An antibody Fv against a streptococcal type VII secretion protein

The target was a type VII secretion protein from Streptococcus, possibly a single domain of it. The site examined combined strands, helices and loops.

Target sequence: MKIITVGIKWREQIYDLKLPTQVSFKRVKELICESFSMMNQELPSHFDLQVTNKSIVFYDDDQIADFPLGNGDQLEIVGRKK

Starting Fv: VH: EVKLEESGGGLVQPGGSMKLSCAASGFNLLIFTADWVRQSPEKGLEWVAEIFSFFGDTAIHYAESVKGRFTVSRDDSKSSVYLQMNSLRAEDTGIYYCSGRPMEYWGQGTLVTVSA VL: QVVLTQSPGIMSASPGEKVTITCSASSSIKFFYWFQQKPGTSPKLWIYSTSRLASGVPARFRGSGSGTSYSLTISRMEAEDAATYYCQQSDDDVYTFGGGTKLEIK

Predicted starting complex, target first:
């Protein structure tokens, strides 16, 4: 299983998180939600991930491994309108 | 409340075996990554092994110095990670920490002494 | 295997002094961290991704570096900063630590 370590930014804090890459974006969002639930942090009901200095748009069925996302990348949780 | 707690250390003779436990209270095991890190006065901090788990799949890595002698495992029903140490050597002596990554949590450590 | 060499091994600084601790790698690395440890306690992640401060780390700390040369800087030493600092690198499946730098307050 191929794993990368990324920084996840929410509000003013950055959290290092290990992500498997052979999974869908939907699964990555579930992993992020579970991680923040452990820290008692409420996330938007619908959100995207914005990758710092990269023009990447994820849809739920996208596979993370198909994108140029690697170790050390920074991602920001961005809320969106439903 | 999130907590890591190591146990199982003690005195053991060279060539002996010992099993360490790390209780991971408050962790979601689907995203839990555990590292074993040891510390001695002679070597400082030394990474030993890691286990990452994701929806039933695992990835396990070992430091070269312990490959073939140490085995990491987990028991999700007990929210615990284990380090089975075999063929112990004097240089394995140290405080063994369980640490959670990338979310930064460390246990208190458990002392392992390998001495005749 | 990458070897991390910290310098100095031990140093002292007066309150308000600028402190720089270095960490050199035997080959180029990508994932670089600093840990702080005080006696009788577990290590704490202090700086990650070379330059990003962990939660709760005072803004007087700065991390920098690339390739094989990395540093931790304290702009103005405070008594609470006295501790041992360890650098760490990680590749996909191997992690190594430096030997540590013990920082004491004068």
């Amino acid at each position: 299983m191929k794993i990368i370590t990324v920084g996840i930014k929410w509000r003013e804090q950055i959290y290092d998180l290990k992500l498997p890459t052979q999974v869908s974006f939907k699964r990555v969002k579930e992993l992020i939600c579970e991680s923040f639930s452990m820290m008692n942090q409420e996330l938007p009901s619908h959100f995207d991930l914005q990758v710092t200095n990269k023009s990447i748009v994820f849809y739920d069925d996208d596979q993370i491994a198909d994108f140029p996302l690697g170790n050390g990348d920074q991602l920001e949780i961005v809320g969106r309108k439903k | 409340e999130v907590k890591l707690e190591e146990s199982g250390g003690g005195l053991v003779q060279p060539g002996g075996s010992m099993k360490l436990s790390c209780a991971a209270s408050g962790f979601n095991l689907l995203i839990f990554t555990a590292d074993w890190v040891r510390q001695s006065p002679e070597k400082g901090l030394e990474w030993v092994a890691e286990i990452f788990s994701f929806f039933g799949d695992t990835a396990i890595h070992y430091a070269e110095s312990v490959k073939g002698r140490f085995t990491v495992s987990r028991d999700d029903s007990k929210s615990s990670v284990y380090l089975q140490m075999n063929s112990l050597r004097a240089e394995d002596t140290g405080i063994y920490y369980c640490s959670g990554r990338p979310m930064e949590y460390w246990g208190q450590g458990t002392l392992v002494t390998v001495s005749a | 295997q990458v070897v991390l060499t910290q310098s100095p091994g031990i140093m002292s600084a007066s309150p308000g002094e600028k402190v720089t601790i270095t960490c050199s790698a035997s080959s180029s690395i990508k994932f670089f961290y600093w840990f702080q440890q005080k006696p009788g306690t577990s290590p704490k992640l202090w700086i990650y991704s070379t330059s990003r401060l962990a939660s709760g780390v005072p803004a007087r700390f700065r991390g920098s570096g690339s390739g094989t040369s990395y540093s931790l800087t304290i702009s103005r030493m405070e008594a609470e900063d006295a501790a041992t600092y360890y650098c760490q690198q990680s590749d996909d499946d191997v992690y190594t630590f430096g030997g540590g730098t013990k920082l004491e307050i004068k």

Heavy chain (HC) and light chain (LC) residues are numbered sequentially along each chain. All structures and binding changes were computed, not measured. Each candidate was compared with the template, the best design so far, which began as an Fv with no reliably modelled binding mode.

The first candidate, HC P102->H + LC R52->K, decreased predicted affinity. These mutations replaced a rigid proline in CDR-H3 and exchanged basic residues in CDR-L2. The placement remained uncertain, so contacts could not explain the decline.

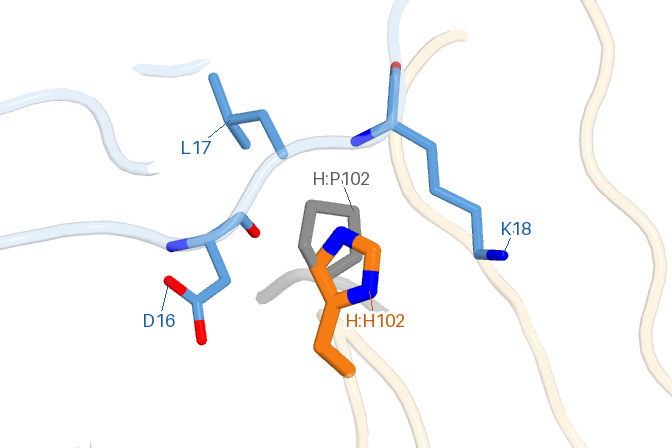
HC P102->H near target D16, L17 and K18, with the old side chain gray, the new one orange and target residues blue. Dashes in these pictures mark polar contacts in a single prediction; the description keeps to bonds found in a majority of the models.

With LC F31->Y + LC Y95->P, predicted binding went down. CDR-L1 kept an aromatic ring and CDR-L3 lost one, but again no dependable complex emerged.

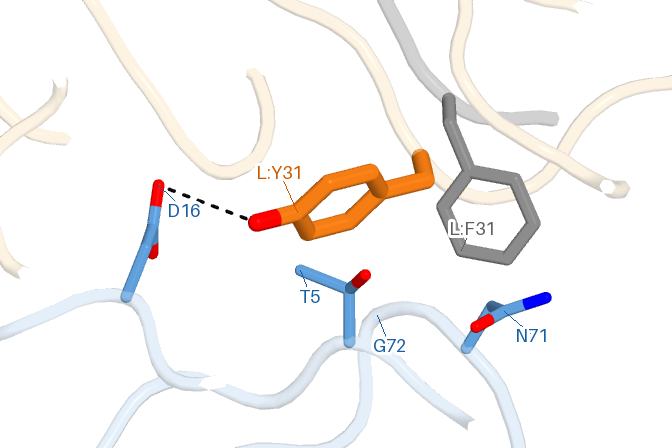
LC F31->Y near target T5, D16, N71 and G72.

After HC D57->N + LC Y48->S + LC S49->I, the binder showed a loss in predicted affinity. The mutations removed a CDR-H2 charge, a framework ring and a CDR-L2 hydroxyl. With no settled orientation to interpret, the starting Fv remained the template.

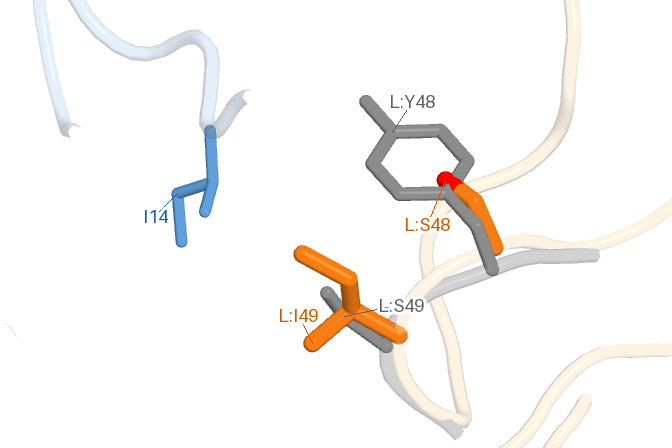
LC Y48->S + LC S49->I near target I14, with the old binder superimposed on the new pose.

Variant LC F31->L greatly increased predicted affinity and became the template. The Fv now adopted a defined position, with this CDR-L1 leucine against target T5 and N71. A smaller aliphatic side chain probably fitted where the rings of phenylalanine and tyrosine did not.

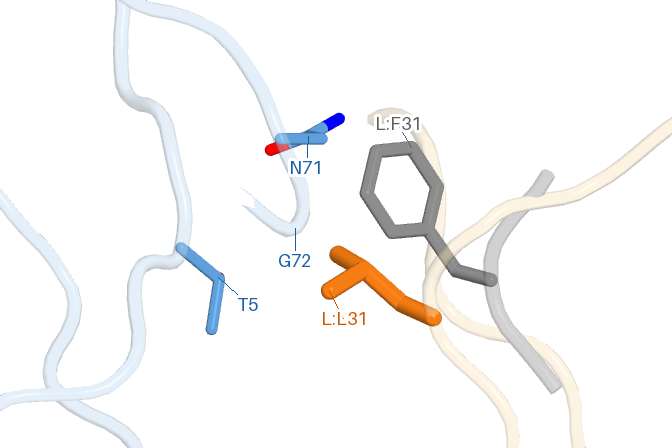
LC F31->L near target T5, N71 and G72.

With HC I31->R + HC F54->M + LC D91->Q, predicted binding fell sharply, and the complex became ill-defined. In the template, HC I31 in CDR-H1 lay against target L31, E34 and S35, while HC F54 in CDR-H2 covered target P20, V23, R27 and L31. LC D91 in CDR-L3 made a backbone hydrogen bond to target N71. Disturbed hydrophobic packing was a plausible cause, though no single mutation could be blamed.

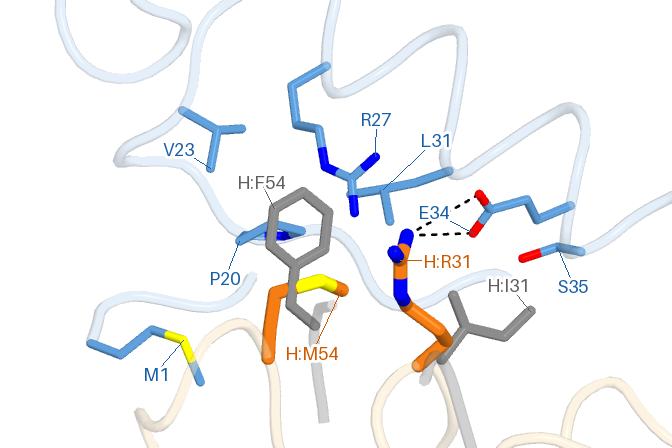
HC F54->M + HC I31->R near target P20, V23, R27, L31, E34 and S35.

After HC F55->L + LC S49->P + LC R52->T, predicted affinity was about level with the template, which was retained. In CDR-H2, leucine kept the phenylalanine's contacts with target R27, E30 and L31 but not E34. LC T52 still met target I14, whereas proline gave up the hydrogen bond from LC S49 to target D16. Compensation may have come from HC R101, which gained a salt bridge to that aspartate, and HC I31, which reached target M38.

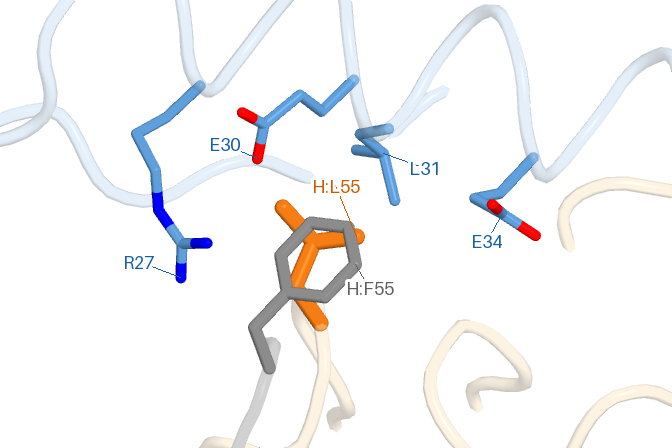
HC F55->L near target R27, E30, L31 and E34.

Variant HC D57->A + HC M103->E + LC L31->Q greatly decreased predicted affinity and left the binding mode unresolved. HC D57 had only grazed target M1, but HC M103 in CDR-H3 had rested on target M39, and LC L31 on target T5 and N71. Putting charged or polar groups at these two packing positions probably contributed.

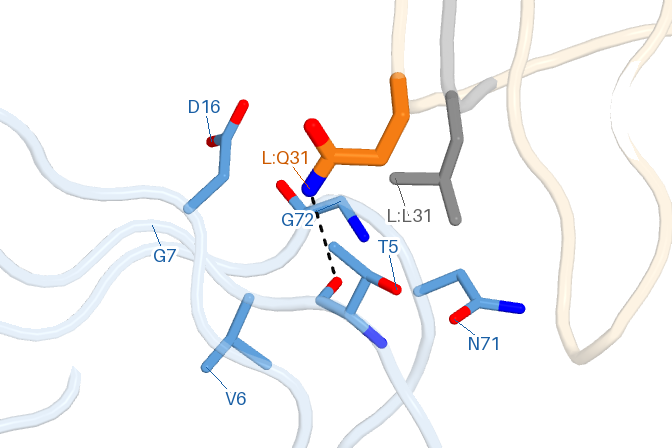
LC L31->Q near target T5, D16, N71 and G72.

With HC F52->L + HC T58->R + LC Y48->G, predicted binding dropped steeply, and no reliable placement survived. HC F52 in CDR-H2 had spanned target M1, I3, K18 and P20. LC Y48 had lain against target I14 and hydrogen-bonded to its backbone, while HC T58 was peripheral. Losing both rings likely removed much of the support on the strands.

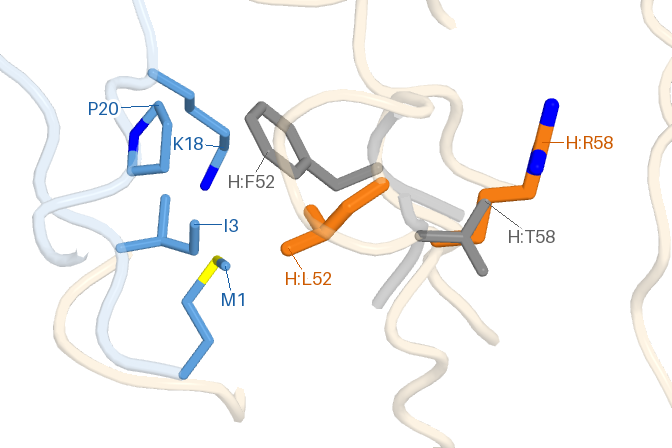
HC F52->L + HC T58->R near target M1, I3, K18 and P20.

After LC L31->I + LC D92->S, the binder showed a gain in predicted affinity, and both mutations entered the template. Isoleucine met target T5 and N71 as leucine had, and neither residue at LC 92 made a steady contact. LC R52 acquired a hydrogen bond to target Q74. A subtly better fit was possible, but the contacts did not show which mutation mattered.

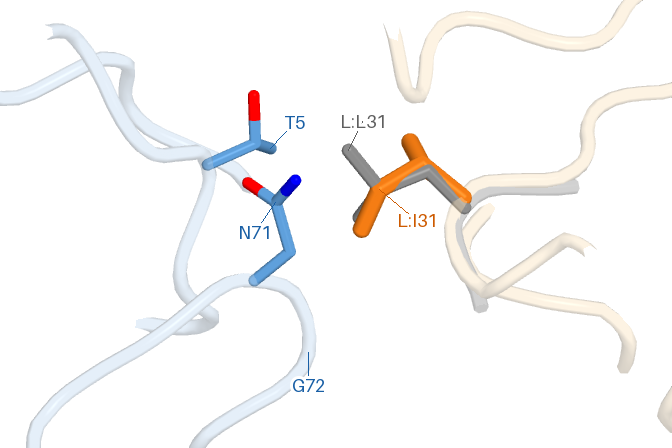
LC L31->I near target T5, N71 and G72.

Variant LC S49->V greatly decreased predicted affinity. Serine had hydrogen-bonded to target D16, which valine only brushed. The carboxylate apparently needed a polar partner, and the replacement salt bridge seen in the earlier proline candidate did not appear here.

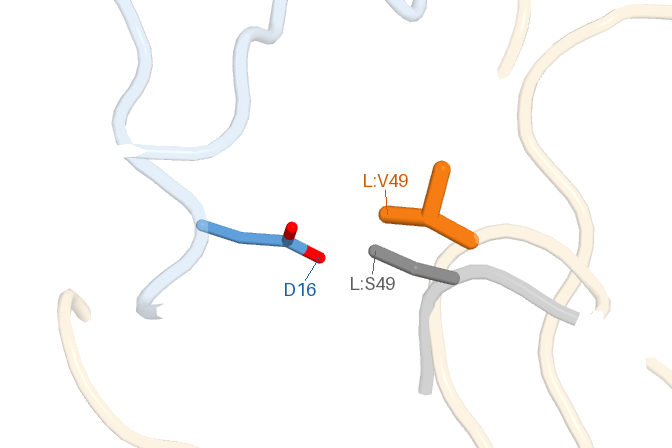
LC S49->V near target D16.

With HC E50->M + HC F55->I, predicted binding went far down. Methionine abolished the salt bridge from HC E50 in CDR-H2 to target K18. Isoleucine touched only target R27, perhaps because its branching suited the helix less well than phenylalanine or leucine. Hydrogen bonds from HC N28 to target E34 and LC D91 to target N71 also vanished, and packing around target M38 and M39 shifted.

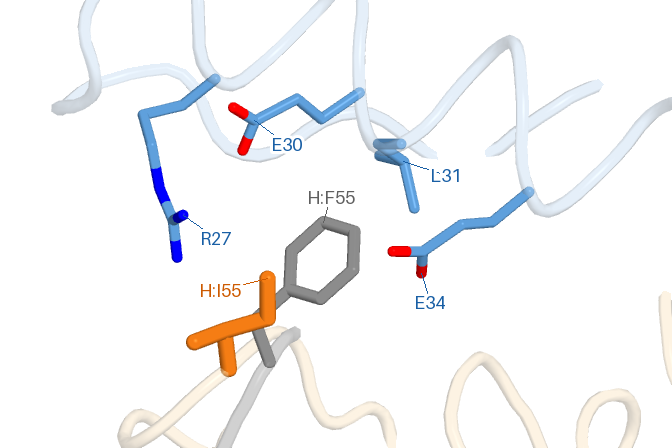
HC F55->I near target R27, E30, L31 and E34.

After HC F52->Y + LC T50->A + LC R52->N, predicted affinity rose, and all three mutations joined the template. Tyrosine kept the packing on target M1, I3 and K18, relinquished P20 and added a hydrogen bond to the K18 backbone. LC 50 made no steady contact before or after, while LC N52 lost the bond to target Q74 and scarcely reached I14. The new hydroxyl was the likeliest benefit, although it was not tested alone.

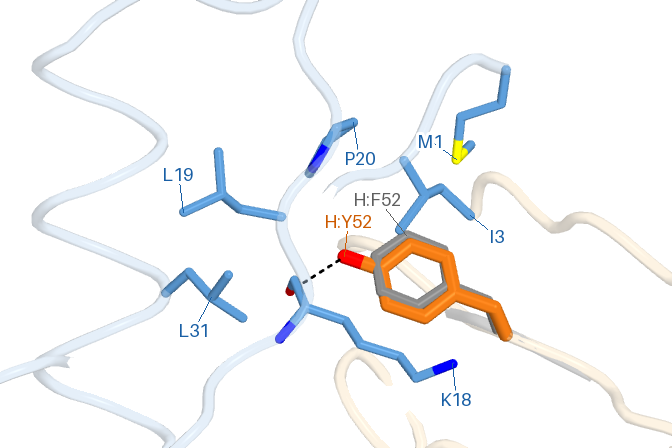
HC F52->Y near target M1, I3, K18 and P20.

Variant HC I31->V + HC Y52->F + HC T58->S decreased predicted affinity. Restoring phenylalanine removed the bond to the target K18 backbone, the shorter valine no longer reached target S35, and serine lost a marginal contact with target M1. HC F54 also left target V23, R27 and L31 for M1. The result was consistent with a useful tyrosine hydroxyl, but poorer helix packing could also explain it.

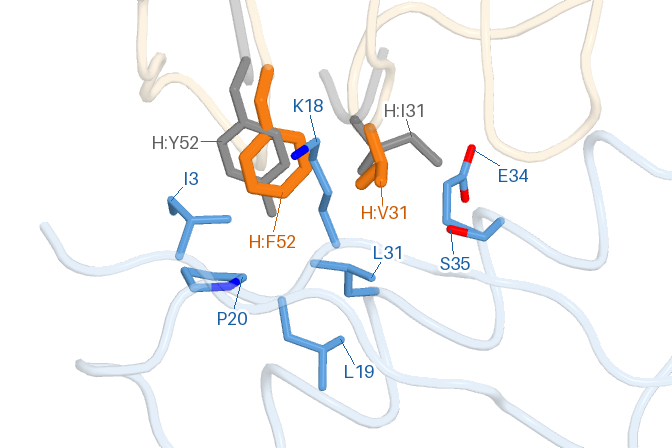
HC Y52->F + HC I31->V near target I3, K18, P20, L31, E34 and S35.

With HC F55->S, predicted binding fell markedly. Serine hydrogen-bonded to target R27 but abandoned the packing on E30, L31 and E34, and HC I31 lost hold of target L31 and S35. An exposed hydrogen bond seemingly could not replace a broad nonpolar contact.

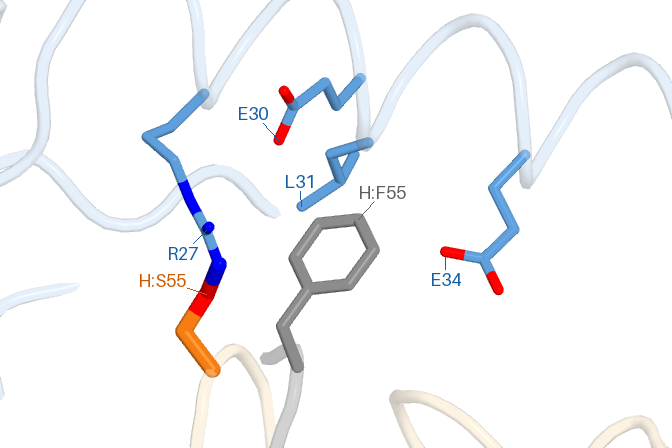
HC F55->S near target R27, E30, L31 and E34.

After LC D93->Y, predicted affinity was essentially unchanged, and the template stood. The CDR-L3 aspartate had made no steady contact, whereas tyrosine lay against target I3 and hydrogen-bonded to its backbone. Why these additions brought no gain was unclear.

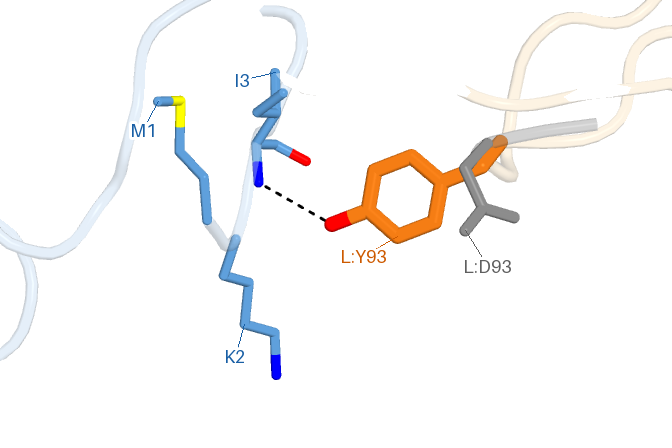
LC D93->Y near target M1, K2 and I3.

The best design carried HC F52->Y + LC F31->I + LC T50->A + LC R52->N + LC D92->S. Its predicted binding far exceeded that of the starting Fv, and its interface was modelled with moderate confidence.

Final Fv: VH: EVKLEESGGGLVQPGGSMKLSCAASGFNLLIFTADWVRQSPEKGLEWVAEIYSFFGDTAIHYAESVKGRFTVSRDDSKSSVYLQMNSLRAEDTGIYYCSGRPMEYWGQGTLVTVSA VL: QVVLTQSPGIMSASPGEKVTITCSASSSIKIFYWFQQKPGTSPKLWIYSASNLASGVPARFRGSGSGTSYSLTISRMEAEDAATYYCQQSDSDVYTFGGGTKLEIK

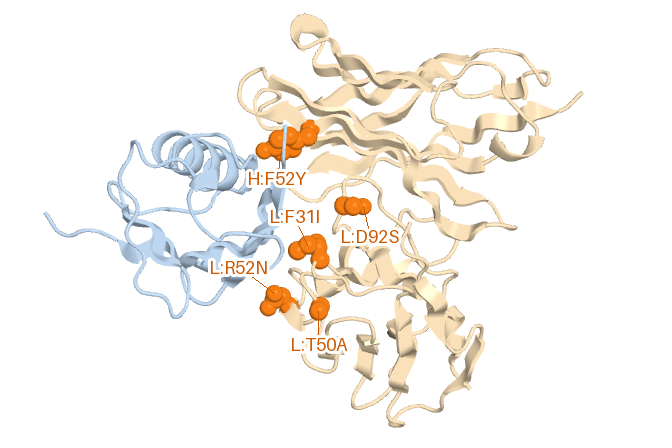
The final complex, with the target pale blue, the binder pale orange and side chains differing from the start shown as orange spheres.

On the helical side of this target, the predictions favored hydrophobic side chains: HC I31, F54 and F55 around target L31, and HC P102 and M103 against target M38. At HC 55, phenylalanine was retained and leucine appeared tolerable, whereas serine was costly and isoleucine suspect.

On the strands, they favored rings that also bonded to the backbone, namely HC Y52 at target K18 and LC Y48 at target I14. They also favored polar partners for the target's charges, with HC E50 and LC Y95 at K18, and LC S49 and Y33 at D16. Beside target T5 and N71, LC 31 was best served by isoleucine or leucine.

The mutations to avoid were those placing a ring at LC 31, leaving target D16 short of a partner, or exchanging hydrophobic packing for polar groups. Single mutations supported the preferences at LC 31, LC 49 and HC 55, while the rest were inferred from combined mutations and modelled contacts.